# Minibinder mutations against a DUF35 domain-containing protein

The target is a DUF35 domain-containing protein from a Myxococcales bacterium.

Target sequence: MSEPLLPPIDDVARPFFEGALAGELRIPCCPETGRLFFPPREASPFAPRRAHGWQRVSGRGTIWSFVAPHPPLLPYYAERAPYVVVAVALDEEPRVRLVGNLLAAEGGPIEAVAAGEVEIGAPVRAVFERVAPEIALVRWLRL

Starting binder sequence: MLVKKDLPDSERQAIIMAEYYETMGVAFAKKVLKEYIKLLKEYPKDKDIRIMIKIMEKKLKEY

Computed backbone of the complex, before any changes:
Amino acid sequence: MSEPLLPPIDDVARPFFEGALAGELRIPCCPETGRLFFPPREASPFAPRRAHGWQRVSGRGTIWSFVAPHPPLLPYYAERAPYVVVAVALDEEPRVRLVGNLLAAEGGPIEAVAAGEVEIGAPVRAVFERVAPEIALVRWLRL
Amino acid sequence: MLVKKDLPDSERQAIIMAEYYETMGVAFAKKVLKEYIKLLKEYPKDKDIRIMIKIMEKKLKEY
């Protein structure tokens, strides 16, 4: 029985995970330009001498690409294959993509969506799955 | 049928899965890379593991 590998939450990523626990999608942004980027970093890639800011976004996006990953996979993920992982282009800035599991229903298992059901360009919204007392992960739900 | 058609090549899978782990944090992606390096020791000739490691190392150098 494999255990899931859980993310360590450092100061750089903490606001993202705090947002997820609160049901919000928070994205790092450049404090000077307002430009969104992902993943979080110590400083904005657009203004590297400044710490980046954070912006709550709508949580809506469109499926840009996907994969149904095949083995070999890390043991926890191998035990749950097949499942679908989507790259979602955010409505606010489609050049920013977030990747997560696609669900058939909020709170449902990651295995429930078949790859043949996935449509590139389909609208989705972020939902959050609590995987540990202090950790929620972003998942995607079709609208 | 769509399932057979939707199987990505090793590079596409590695790119998307690397981004999947990065969504959980750069520190997490570094932990995952270490796990893939361990996995390579068990399967030293595996193409998919090698490609995954190569892509993750390249992306993590950018951060």

All structures and binding effects here are computed, not measured, and may be mistaken.

## The loops and helix 1

It would seem that Y43W leaves predicted affinity for the target lower. The binder's Y43 sits in the loop after helix 2 and has no lasting contact with the target. The mutant cannot be placed on the target reliably, so the contacts do not explain the drop. The starting sequence remains the working design.

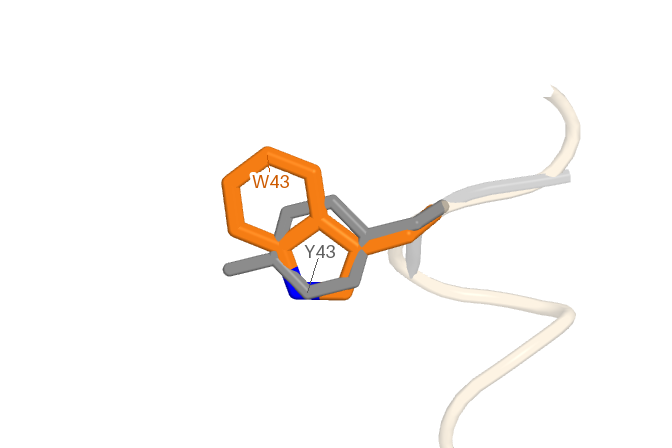
Y43W overlaid on the earlier pose, with the old side chain gray, the new one orange, and no target residue (otherwise blue) near enough to draw. Here and below, any dashes link polar atoms that lie close in one sampled model; some don't hold up in repeat predictions, and the text doesn't count them.

Introduce L2S+Y21K+I49Y and what you get is a decline in predicted binding. Before the change, Y21 in helix 1 lies against target Y77, I49 in helix 3 meets target P72, and loop residue L2 has no steady partner. The mutant's position is uncertain. Disturbing either ring contact could be responsible, but the mutations cannot be judged separately.

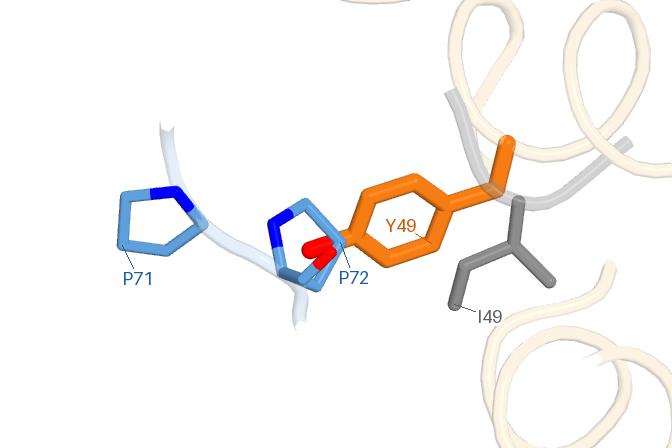
I49Y superimposed on the earlier pose, beside target P71 and P72.

For predicted binding, D9K+E19L+M24Q is beneficial. All three sit in helix 1. Leucine at 19 gives up a salt bridge to target R97 but stays against target V99, whose nonpolar side chain may prefer an uncharged neighbor. Q24 keeps methionine's contact with target L137 and loses the one with P7, while K9 just grazes target H70.

Elsewhere, the binder's T23 reaches target L98, its Y36 gains a hydrogen bond to the backbone of target P72, and its Y20 leaves target Y77. No single mutation can take the credit, and all three enter the working design.

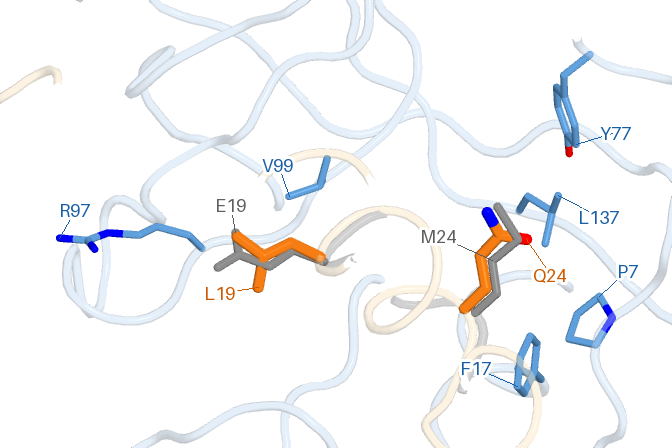
M24Q and E19L with target residues including P7, R97, V99 and L137.

If L19Q+Y21D+D48G goes ahead, the working design is predicted to remain by far the better binder. The mutant has no dependable bound structure. It puts a polar amide where leucine covers target V99, a charge where tyrosine brushes target L74, and glycine where aspartate meets target P72. Poorer nonpolar packing and a more flexible helix 3 are both plausible costs.

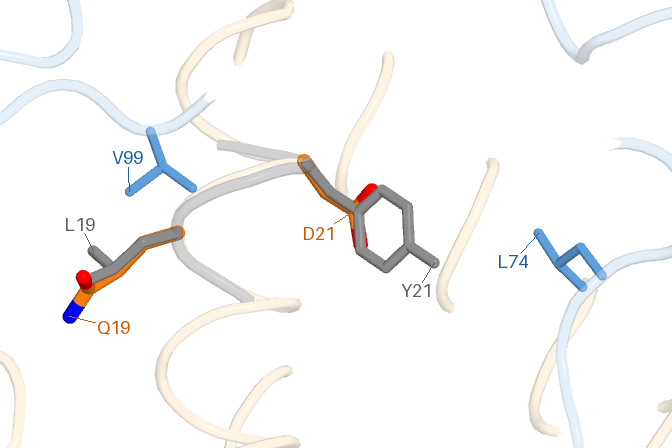
L19Q and Y21D near target V99 and L74.

## The target's L5–P8 loop and V99 strand

One would expect the F28W mutant to bind far more weakly than the working design. F28, in helix 2, lies along the target loop formed by L5, L6, P7 and P8. Tryptophan's larger ring system may not fit there, although no trustworthy pose emerges to confirm a clash.

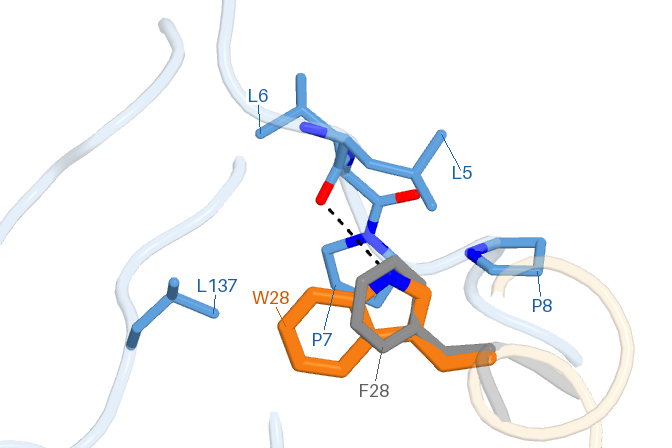
F28W with target L5, L6, P7, P8 and L137.

It would seem that M1L+I16L+F28N+D46E leaves predicted affinity much lower. In the working design, M1 touches target W64, I16 rests on target F66 and V67, F28 covers target L5–P8, and D46 skims target P72. Where the mutant sits is unresolved. A small, polar asparagine looks ill suited to the target's leucines and prolines, but the altered branching at 16 could also matter.

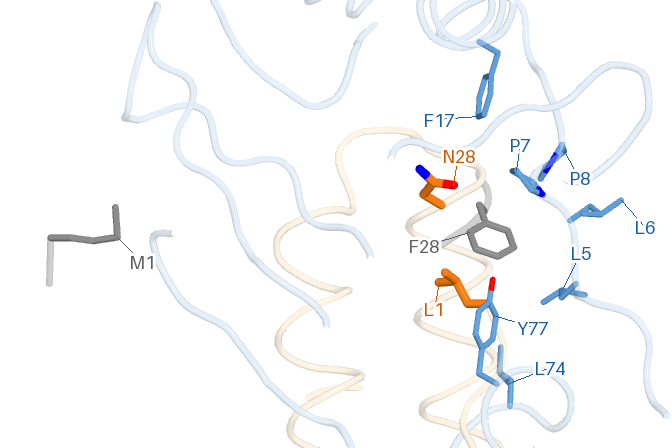
F28N and M1L overlaid on the earlier pose, with target L5–P8, F17, L74 and Y77.

Introduce I15W+Y20F+F28L+Y43W and what you get is an improvement in predicted binding. Without its hydroxyl, residue 20 loses a hydrogen bond to target N101, yet the ring stays against target V85, V99, G100 and N101 and regains Y77. This suggests that the patch needs the ring more than the polar group. The smaller L28 still covers target L5–P7, though not P8. W43 reaches target P72, and W15 finds no steady partner.

The binder's S10 also gains a hydrogen bond to target H70, while its Q13 loses one to that residue and its K31 lets go of target L5 and L6. All four mutations join the working design. Since Y43W alone is unfavorable in the starting sequence, it either depends on its surroundings or is outweighed here.

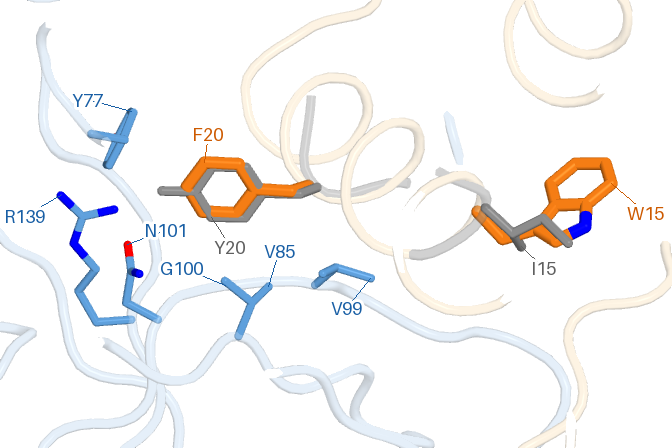
Y20F and I15W with target Y77, V85, V99, G100, N101 and R139.

For modelled binding, L19F+T23I+E62N is strongly detrimental. T23, in helix 1, hydrogen bonds to the backbone of target V99. Isoleucine loses that bond and lies against target F16, F38, L98 and V138. F19 still meets target V99, and position 62 has no stable contact either way. The new nonpolar packing may not repay the lost bond, though binder contacts with target Y77, P8 and L5 also slip, and bulk at 19 may contribute.

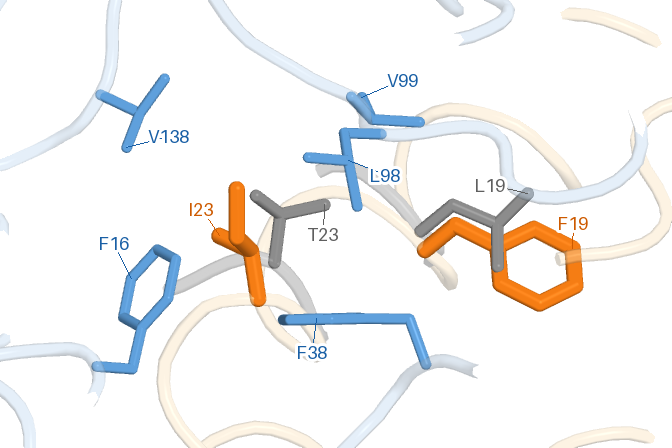
T23I and L19F among target F16, F38, L98, V99 and V138.

## The target's A68–L74 loop and neighboring strands

If K9M+A27G+Y36W goes ahead, the working design is expected to stay well in front as a binder. Methionine at 9 loses lysine's hydrogen bond to the backbone of target A68 and only brushes target V67 and H70. Glycine at 27 all but gives up target P8 and may loosen helix 2. W36 trades target L74 for L73 and bonds to the backbone of target P72, apparently too little to compensate.

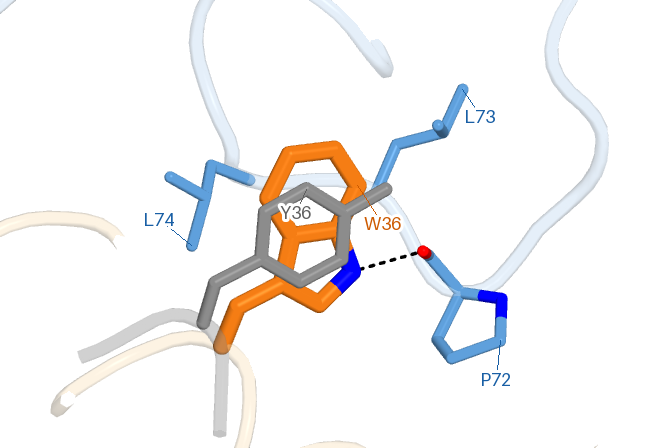
Y36W beside target P72, L73 and L74.

One would expect the Q13I+V26A+A27H mutant to bind much less tightly than the working design. Q13, in helix 1, fits against target V67, P69 and H70 and hydrogen bonds to the H70 backbone, which an isoleucine side chain cannot do. The other mutations shrink the residue on target P39 and enlarge the one on target P8. With no reliable model of the complex, any of these could be the cause.

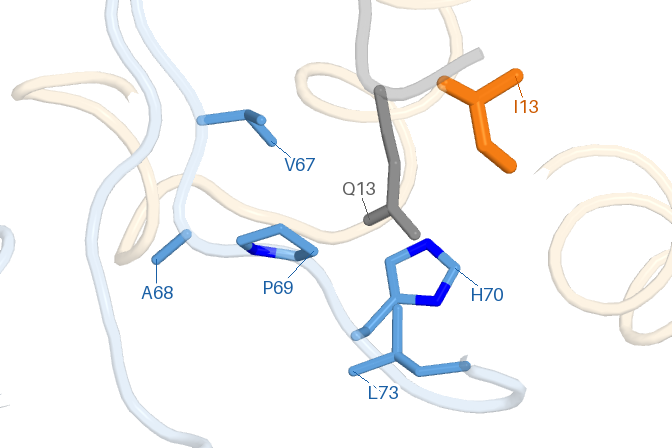
Q13I placed on the earlier pose, with target V67–H70 and L73.

It would seem that L19M leaves predicted affinity about where it was. Methionine covers target V99 as leucine does, and the binder's W43 picks up target P71 without evident benefit. Either medium-sized nonpolar side chain appears to serve, and the working design keeps leucine.

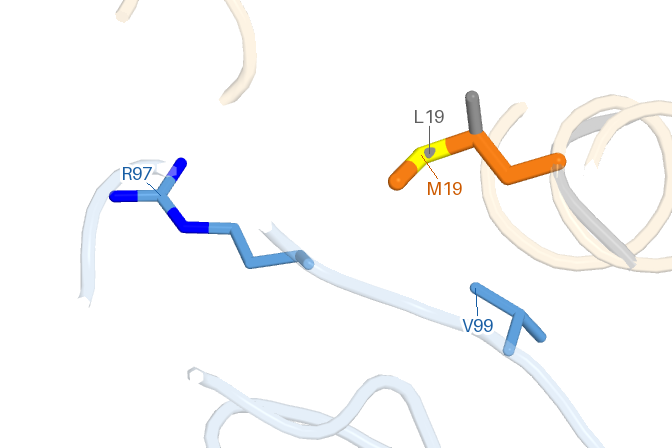
L19M next to target R97 and V99.

Introduce K9Y+I16V+L19F+Y21N and what you get is a steep decline in predicted binding. These helix 1 mutations remove the lysine that bonds to target A68, shorten the side chain lying on target S65, F66, V67 and V85, add bulk at target V99, and take a ring away from target Y77. The helix may no longer sit flush, although the mutant's placement is too uncertain to tell.

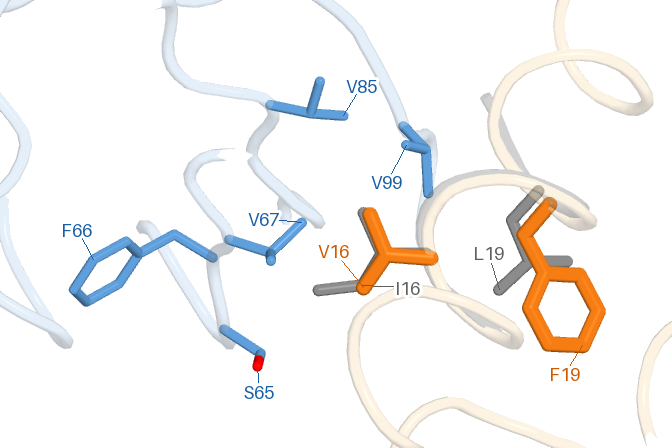
I16V and L19F with target S65, F66, V67, V85 and V99.

For computed binding, F20Q+E22D+L39F is highly detrimental. Glutamine at 20 keeps target V85 and V99 but loses Y77, G100 and N101. D22 still touches target P39, and F39 in helix 2 adds target L74 to its contacts with P72 and L73. Losing the ring at 20 is the likeliest explanation, though it is not tested alone, and the bond from binder S10 to target H70 also disappears.

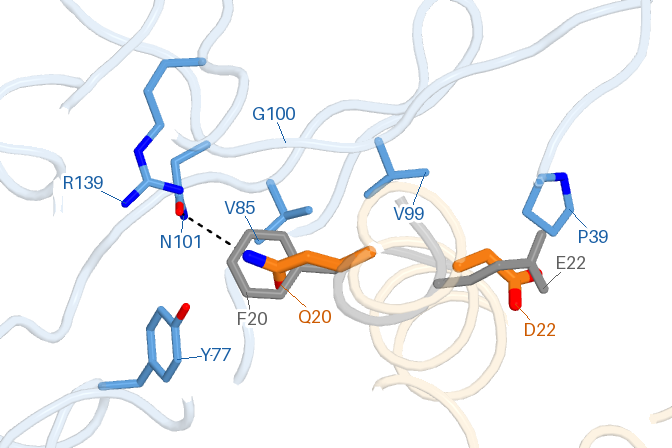
F20Q and E22D with target residues including P39, Y77, V85 and V99–N101.

## The faces of helices 1 and 2

If K31Q goes ahead, the working design is predicted to be outperformed as a binder. Neither lysine nor glutamine holds a steady target contact at this helix 2 position, so the effect looks indirect. The binder's Y21, V32 and L39 all gain contact with target L74, while its K9 leaves target H70. Closer packing around that leucine could account for the gain, but the contacts do not show how glutamine brings it about. K31Q is carried into the working design.

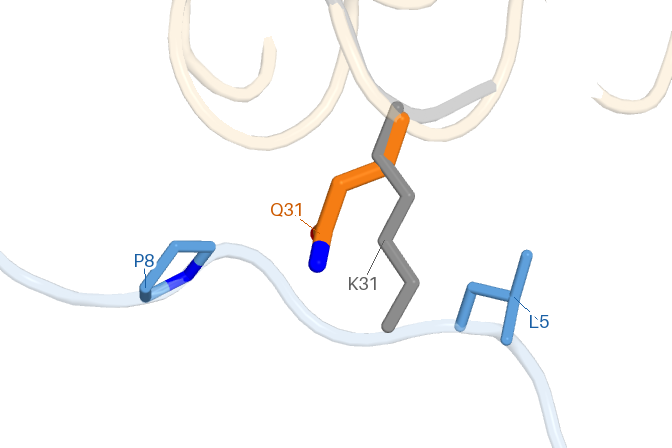
K31Q with target L5 and P8.

One would expect the I16V+L19W+Y21L+A27G mutant to bind far more weakly than the working design. It trims the side chains facing target S65–V67 and P8, replaces the ring touching target L74 and Y77, and sets a large indole by target V99. No convincing pose results. Every mutant with an aromatic residue at 19 fares badly, which hints at a size limit, but each carries other mutations too.

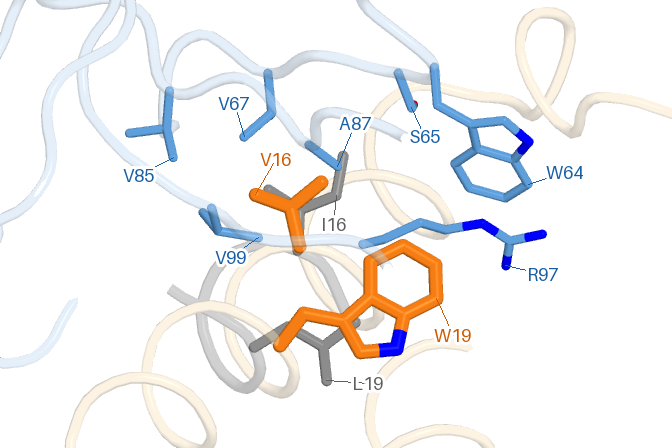
I16V and L19W with target residues including W64, S65, V67, V85 and V99.

It would seem that A27V leaves predicted affinity far lower. Alanine's methyl group, early in helix 2, rests on target P8. Valine is bulkier and less suited to a helix, so it may crowd the proline or distort the binder, though its own contacts cannot be established. The glycine and histidine mutants, despite their other changes, also fit a preference for alanine.

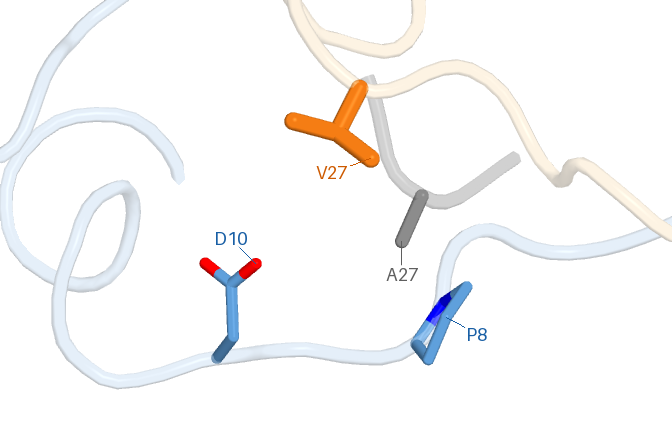
A27V overlaid on the earlier pose, near target P8 and D10.

Introduce Q13K+F20R+L28F+K34R and what you get is a large fall in predicted binding. The mutant lacks a credible bound position. Arginine at 20 would bring a charge to the largely nonpolar patch around target V85 and V99, and lysine at 13 may not reproduce glutamine's bond to target H70. These seem likelier causes than F28, which earlier working designs accommodate, or the change at 34, where lysine has no steady contact.

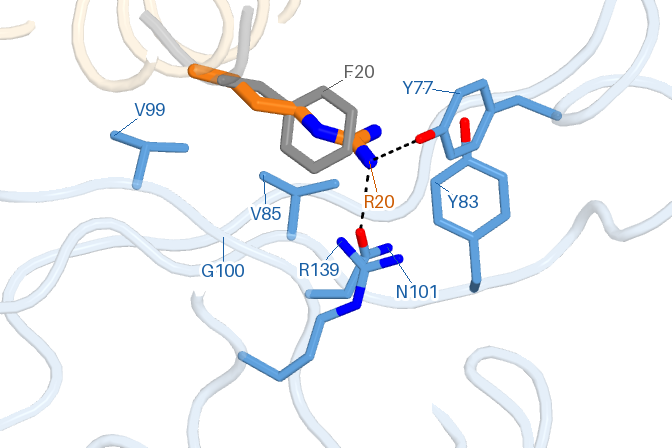
F20R with target residues including Y77, Y83, V85, V99 and R139.

## The whole interface

The best design carries D9K+I15W+E19L+Y20F+M24Q+F28L+K31Q+Y43W. It is predicted to bind far better than the starting sequence, and its interface is modelled with confidence.

Final binder sequence: MLVKKDLPKSERQAWIMALFYETQGVALAKQVLKEYIKLLKEWPKDKDIRIMIKIMEKKLKEY

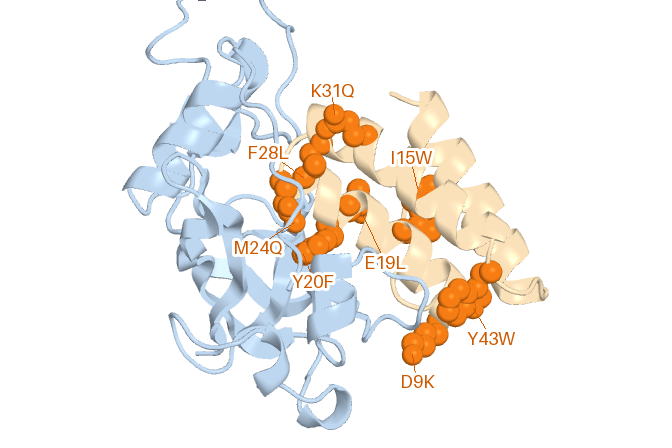
The final complex, with the target pale blue, the binder pale orange, and side chains that differ from the start as orange spheres.

The predictions favor a nonpolar face on helix 1 against the target's strands: isoleucine at 16, leucine or methionine at 19, and phenylalanine at 20, with tyrosine at 21 reaching target L74 and Y77. Around this face, the binder's K9, R12, Q13 and T23 hydrogen bond to the target backbone at A68, F66, H70 and V99, respectively.

On helix 2, they favor alanine at 27 and leucine at 28 against target L5–P8, and glutamine over lysine at 31. The binder's V32, L39, L40 and W43 supply nonpolar cover for the target loop around P72 and L74.

The clearest things to avoid are valine at 27 and tryptophan at 28, each sharply unfavorable alone. With less certainty, because the mutations come in groups, the predictions also disfavor aromatic residues at 19, polar or charged replacements for the rings at 20 and 21, and the loss of hydrogen-bonding side chains at 9, 13 and 23.